# Mutating a minibinder against a DUF504 domain-containing protein

The target was a DUF504 domain-containing protein from the TACK group.

Target sequence: MRKRKTQEVISKALYADDPHLYTVLYRDYDQLVEESLLTFLEKEIPAHRIVAIYRDGVIVYRKGERL

Starting binder sequence: MSFAERVFLIIESRKDLRITEALYDKDNQEYTFNVAMTPKNPKIKKINLIFEVLENSAEIYAYYIYKSGSKKEESYSADDDDKKIEEILDLINQ

All structures and effects described here were predicted by a model, and none was tested by experiment.

## The binder's sheet and second helix

The first step changed binder Tyr64 to Leu, which basically moved predicted binding nowhere. In strand 4, the tyrosine had only grazed target Tyr29, and the leucine did the same, suggesting that the ring contributed little to the interface. The starting design remained the template, the best design so far, on which each new mutation was made.

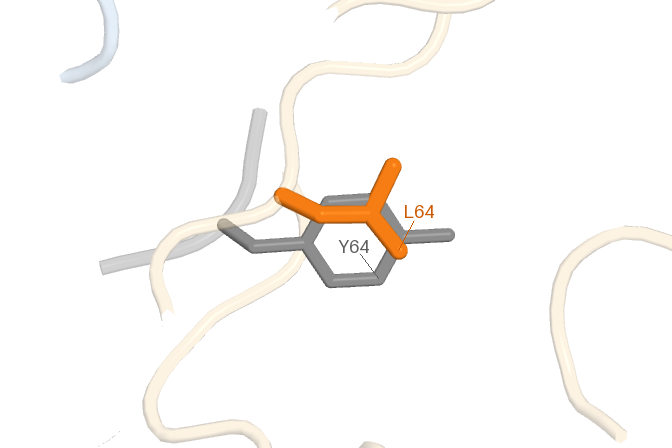
Binder Tyr64 to Leu, with the old side chain in gray and the new in orange; target residues, blue when present, are too distant to be drawn. The close-ups each come from a single predicted structure, whose polar contacts are dashed; the discussion ignores those that don't recur across predictions.

The next step modeled binder Tyr61 to Lys, which appeared to impair binding severely. This strand 4 tyrosine had rested against target His48, whereas the lysine variant could not be placed reliably on the target. A flexible, charged chain was probably a poor substitute for a broad ring against the histidine. The template kept Tyr61.

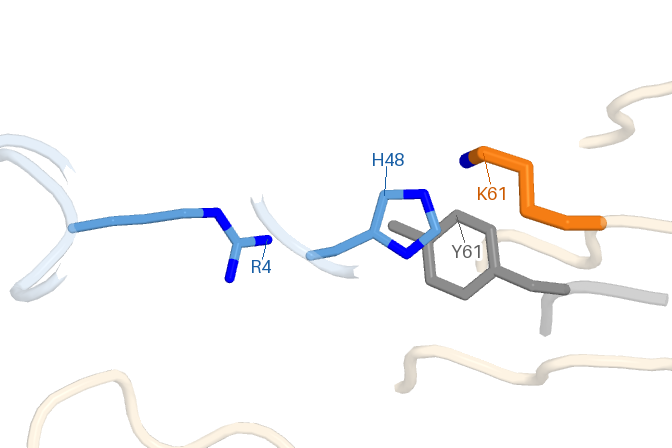
Binder Tyr61 to Lys, with target Arg4 and His48.

Once binder Thr32 was changed to Asp, the predicted interaction was undermined. The threonine, in strand 2, had lain against target Lys63, and the mutant gave no dependable model of the complex. An acid might seem a natural partner for lysine, but a carboxylate is costly to strip of water and may have suited this packing site poorly. Thr32 stayed.

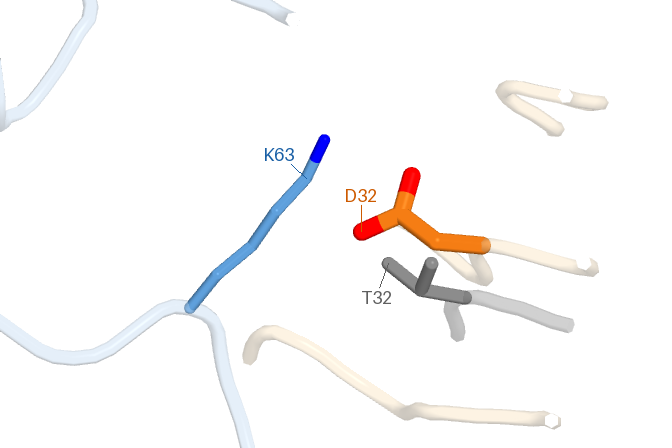
Binder Thr32 to Asp, with target Lys63.

When the binder took on Asn48 to Asp, its engagement with the target was predicted to be preserved. The asparagine in strand 3 had brushed target Tyr29 and Asp30, while the aspartate brushed only Tyr29. Elsewhere, binder Tyr63 gained packing against target Arg49, and binder Ile65 lost its packing against target Asp30. Neither short polar side chain made a firm contact, and the template was unchanged.

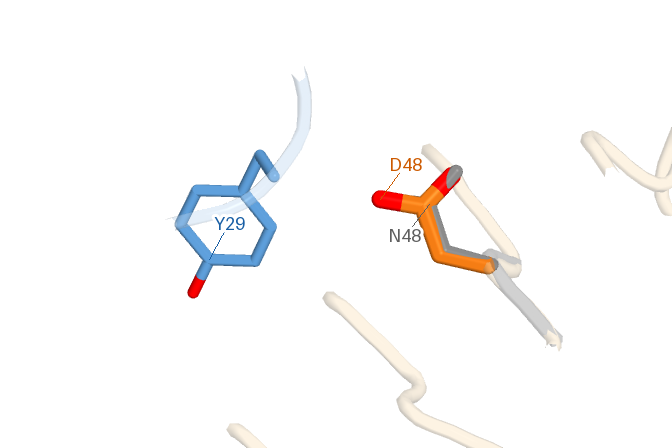
Binder Asn48 to Asp, with target Tyr29 and the old binder superimposed on the new pose.

Changing binder Ile60 to Val basically left computed binding where it was. Neither residue kept in touch with the target from this strand 4 position. Binder Asn34, Asn48 and Tyr63 came to rest against target Arg27, Tyr29 and Arg49, respectively, while binder Ile65 lost its packing on target Asp30. These shifts brought no net benefit, and the valine was not kept.

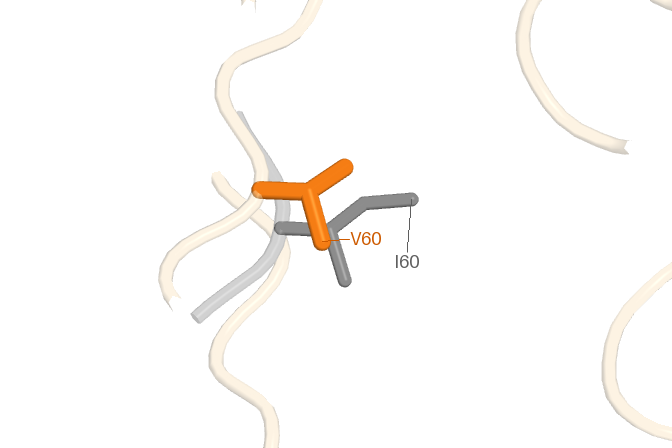
Binder Ile60 to Val, with no target residue near enough to be drawn.

Modeled next was binder Ile85 to Val, which appeared to leave binding unaffected. This position in helix 2 had no lasting target contact before or after. Binder Asn48 gained a hydrogen bond to the backbone of target Tyr29, and binder Tyr63 met target Arg49. New contacts could thus appear in a model without improving the design, and the template stood.

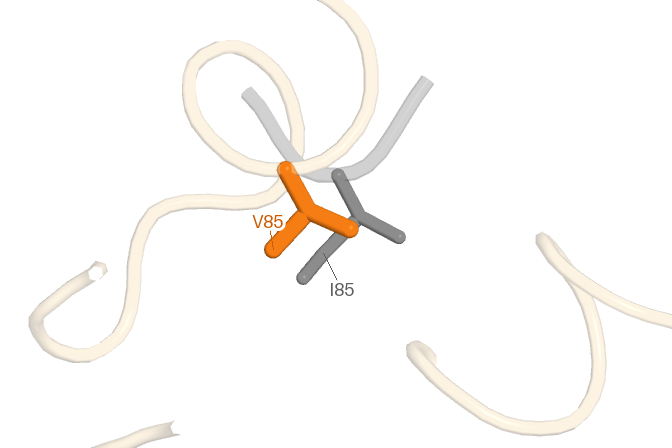
Binder Ile85 to Val, with no target residue in range.

Once binder Glu73 was mutated to Lys, the modeled interaction was weakened. From strand 5, the glutamate had formed a hydrogen bond to target His48 and a salt bridge with target Arg49. With lysine, no trustworthy bound arrangement emerged. Placing a positive charge opposite the arginine plausibly caused repulsion, and the mutation was discarded.

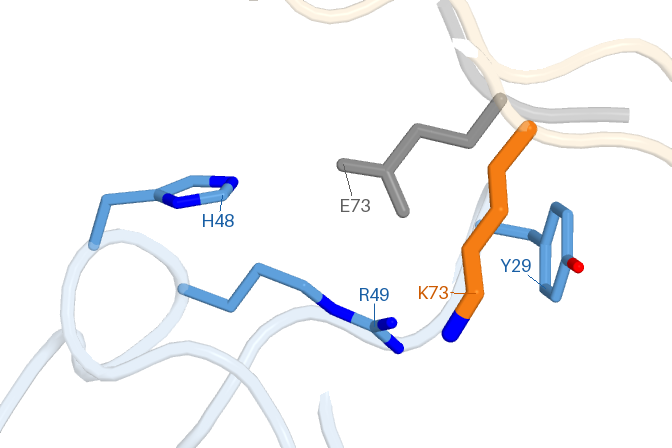
Binder Glu73 to Lys, with target Tyr29, His48 and Arg49.

## Around the target's N-terminal segment

With Glu30 changed to Gln, the binder was expected to engage the target about as well as before. In strand 2, a salt bridge with target Arg2 became a hydrogen bond to the same residue. The neutral amide apparently served as well as the carboxylate, but offered no advantage, so Glu30 remained.

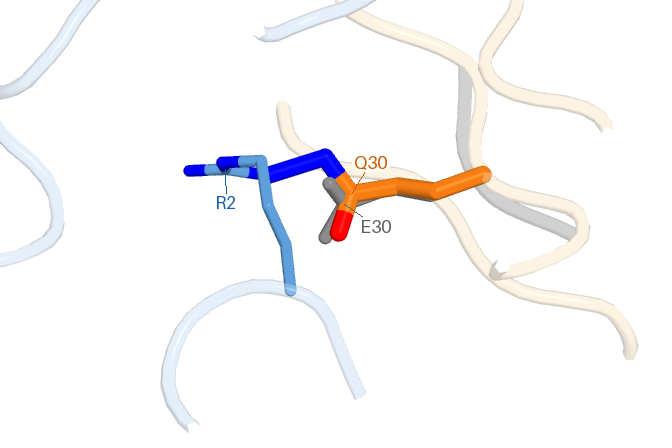
Binder Glu30 to Gln, with target Arg2.

Mutating binder Asn28 to Asp pushed predicted binding upward. The asparagine, in a loop, had only skimmed target Lys3. The aspartate hydrogen-bonded to the backbone of target Lys5, and its own backbone bonded to target Arg2. Binder Asp25 also settled against target Gly64 and binder Glu30 gained a salt bridge with target Arg4, although binder Glu73 lost its hydrogen bond to target His48.

A carboxylate is a good hydrogen-bond acceptor, and its charge probably suited the target's basic run from Arg2 to Lys5. The Asp28 variant became the template.

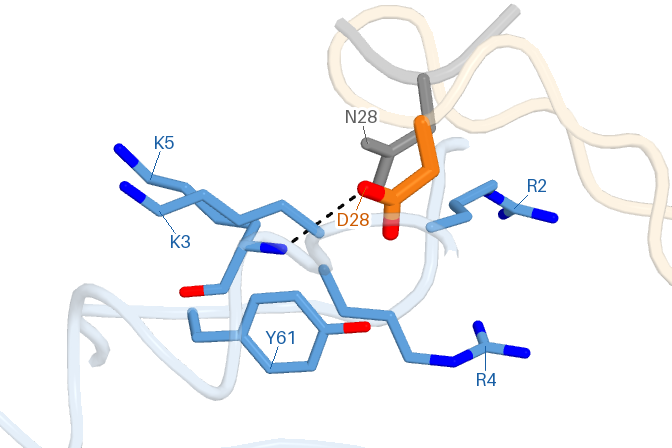
Binder Asn28 to Asp, with target Arg2, Lys3, Arg4, Lys5 and Tyr61.

On this template, binder Glu30 to Leu was modeled, and it appeared to make little difference to binding. The glutamate's salt bridges with target Arg2 and Arg4 gave way to a glancing contact with Arg4. Together with the earlier glutamine, this suggested that the charge at position 30 was dispensable, perhaps because water competed for these ion pairs. The leucine was not adopted.

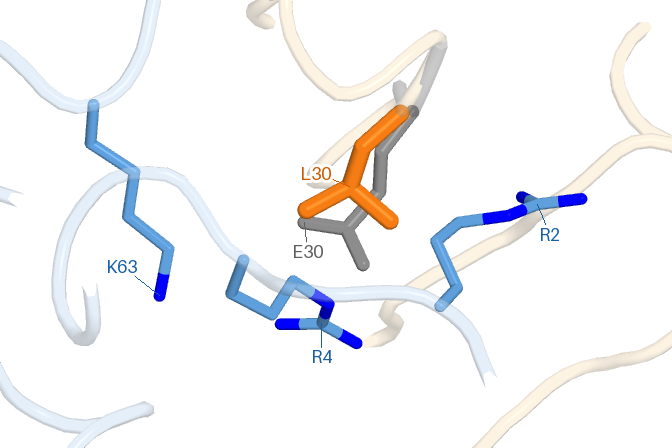
Binder Glu30 to Leu, with target Arg2, Arg4 and Lys63.

## The face opposite target Arg27, Asp30 and His48

Once binder Glu73 was changed to Trp, the predicted interaction was preserved as in the template. By now the glutamate made only light contact with target Tyr29, His48 and Arg49, whereas the indole lay against target Pro46 and His48. Tolerance of a large neutral residue suggested that the earlier lysine had suffered from its positive charge more than from loss of the acid, although the templates differed. Glu73 was retained.

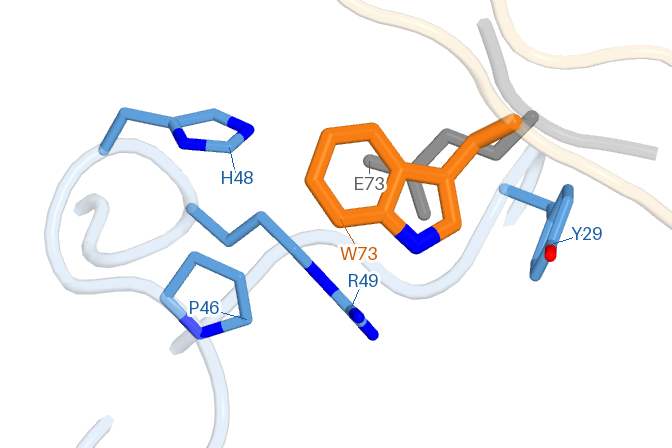
Binder Glu73 to Trp, with target Tyr29, Pro46, His48 and Arg49.

When the binder took on Glu52 to Gln, its computed engagement held steady. This strand 3 residue gave up salt bridges with target Arg4 and Lys63 and leaned against target His48 instead. Either the new packing compensated or the ion pairs had been worth little; the contacts could not distinguish these explanations. The template kept its glutamate.

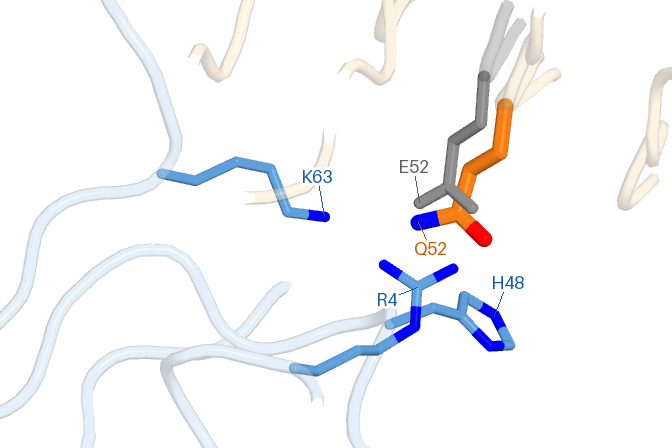
Binder Glu52 to Gln, with target Arg4, His48 and Lys63.

Changing binder Asn34 to Arg basically pushed predicted binding neither up nor down. The asparagine in strand 2 had scarcely reached target Arg27. The longer arginine packed against it, but also brought like charges close together. Added contact and repulsion may have canceled, and the mutation was not carried forward, despite a new hydrogen bond from binder Asp25 to the backbone of target Gly64.

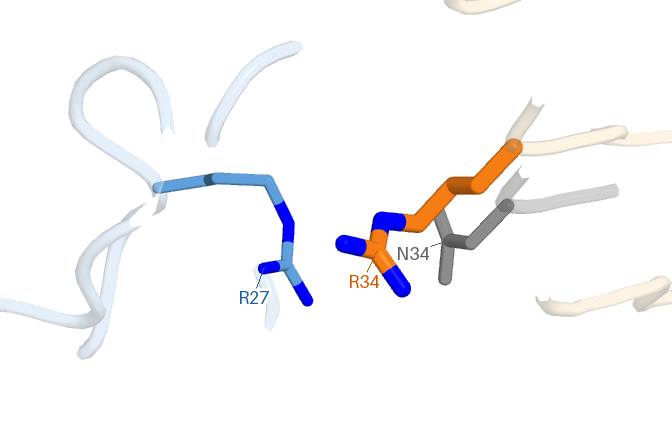
Binder Asn34 to Arg, with target Arg27.

The following step modeled binder Asn48 to Leu, which appeared to enhance binding greatly. Where the asparagine had made only marginal contact with target Tyr29 and Asp30, the leucine packed against Asp30. Aspartate at this position had made no difference on the starting template, so the site seemed to prefer a nonpolar group able to cover the carbon atoms of neighboring target residues. The modest change in contacts did not fully explain so large a gain. Leu48 joined Asp28 in the template.

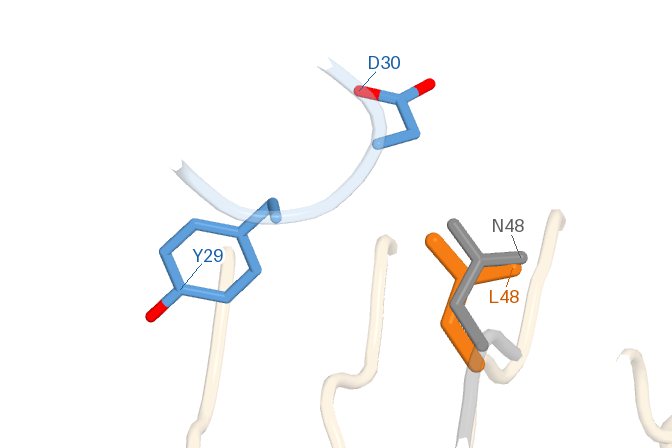
Binder Asn48 to Leu, with target Tyr29 and Asp30.

Once binder Tyr61 was mutated to Thr, the predicted interaction was badly undermined. Packing against target His48 disappeared, and the short threonine found no stable partner on the target. A new hydrogen bond from binder Asp25 to the backbone of target Gly64 did not make up the loss. Since both a long charged residue and a small neutral one had fared much worse, the tyrosine's ring was probably what mattered. Tyr61 stayed.

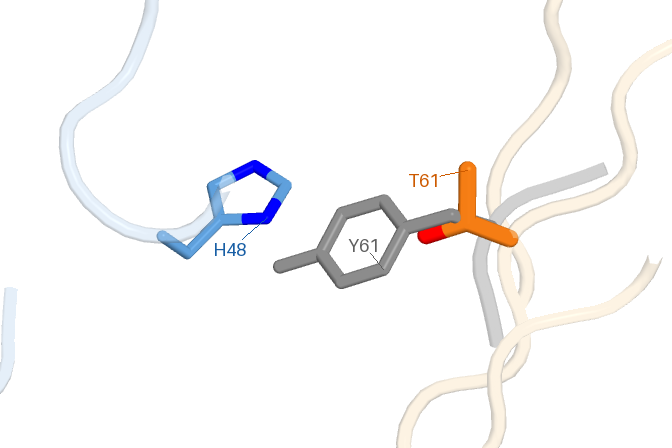
Binder Tyr61 to Thr, with target His48.

## The binder's first strand, loops and second helix

With Asp25 changed to Ser, the binder was expected to engage the target more strongly. The aspartate in strand 1 had rested on target Gly64, whereas the serine only grazed target Lys63 and Gly64. Contacts seen in earlier models returned elsewhere: the backbone of binder Asp28 hydrogen-bonded to target Arg2, and binder Thr32 packed against target Lys63.

The serine's own contacts did not explain the gain, but a smaller, uncharged residue may have let its neighbors seat better. Ser25 was added to the template.

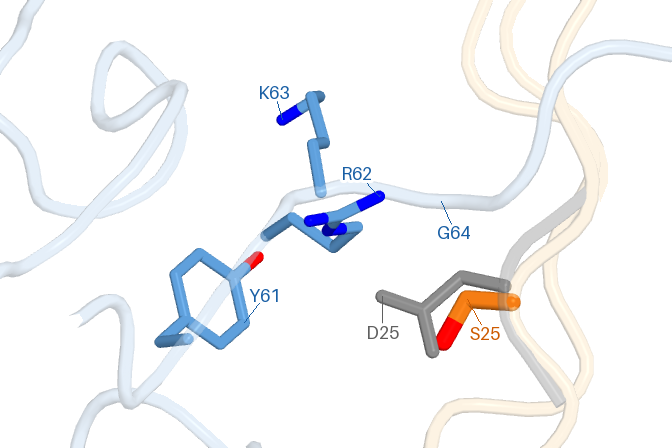
Binder Asp25 to Ser, with target Tyr61, Arg62, Lys63 and Gly64.

Shortening binder Leu54 to Ala basically left predicted binding level. The leucine, in a loop, had lain against target Arg2, while the alanine made no persistent contact. The backbone hydrogen bond from binder Asp28 to that arginine was also lost. These contacts with Arg2 therefore seemed to contribute little on their own, and the template remained as it was.

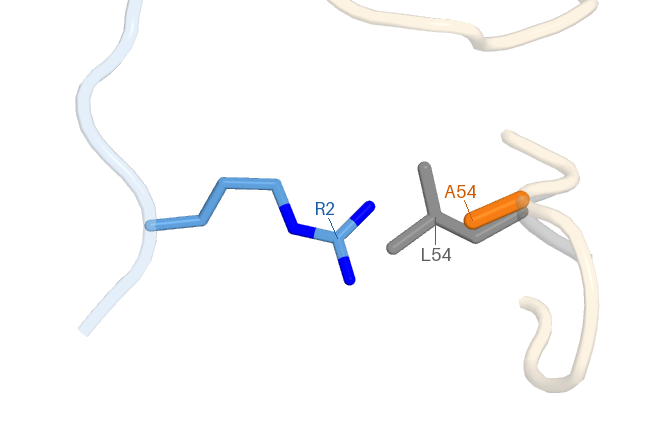
Binder Leu54 to Ala, with target Arg2.

Binder Leu91 to Lys was then modeled, and it appeared to leave binding unaffected. Neither side chain engaged the target steadily from helix 2, which probably explained why the added charge was tolerated. Binder Ile65 lost its packing against target Tyr29 without evident cost. The lysine was not kept.

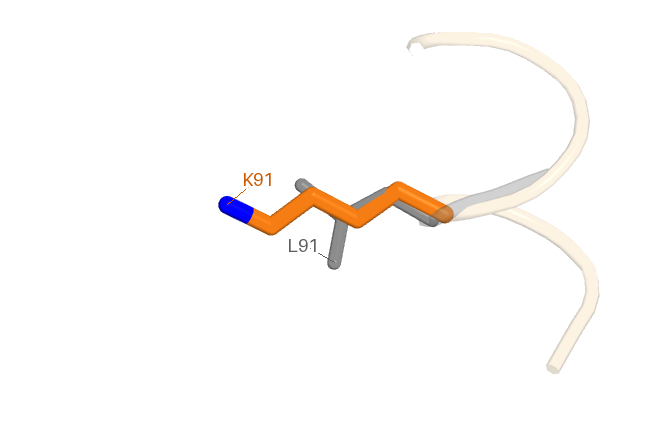
Binder Leu91 to Lys, with no target residue close enough to be shown.

## The interface as a whole

The best design carried Asp25 to Ser, Asn28 to Asp and Asn48 to Leu. It was predicted to bind far better than the starting design, and its interface was modeled with confidence.

Final binder sequence: MSFAERVFLIIESRKDLRITEALYSKDDQEYTFNVAMTPKNPKIKKILLIFEVLENSAEIYAYYIYKSGSKKEESYSADDDDKKIEEILDLINQ

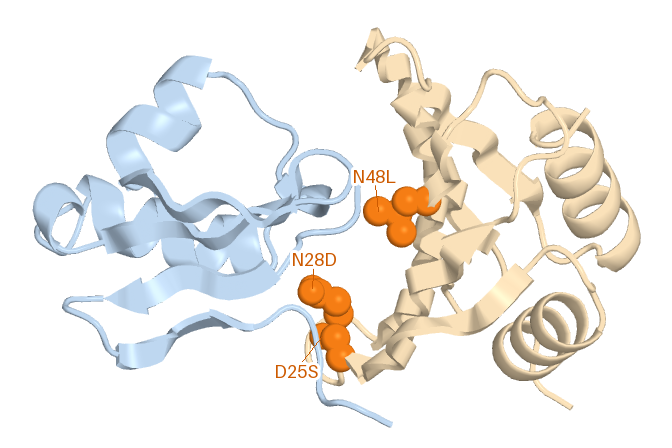
The whole final complex, with the target in pale blue, the binder in pale orange and the side chains that differ from the start as orange spheres.

In this complex, binder Ala22 and Tyr24 formed backbone hydrogen bonds with target Leu67 and Glu65, respectively, while binder Leu23 and Tyr31 packed against the same C-terminal tail. Across the sheet, binder Ile50, Tyr63 and Ile65 covered target Arg27, Tyr29 and Asp30, and binder Lys46 formed a salt bridge with that aspartate. None of these binder positions was mutated, so their importance was inferred from the structure alone.

Among the binder positions that were varied, the predictions most strongly favored tyrosine at 61, against target His48, and a nonpolar leucine at 48, which in the final model rested on target Arg27. They also favored an acidic hydrogen-bond acceptor at 28, beside the target's basic N-terminus, and a small neutral serine at 25. The acids at binder positions 30, 52 and 73 formed salt bridges in the final model, yet each had been individually replaceable by a neutral residue. The predictions disfavored lysine or threonine in place of the ring at 61, aspartate in place of threonine at 32, and a positive charge at 73 opposite target Arg49.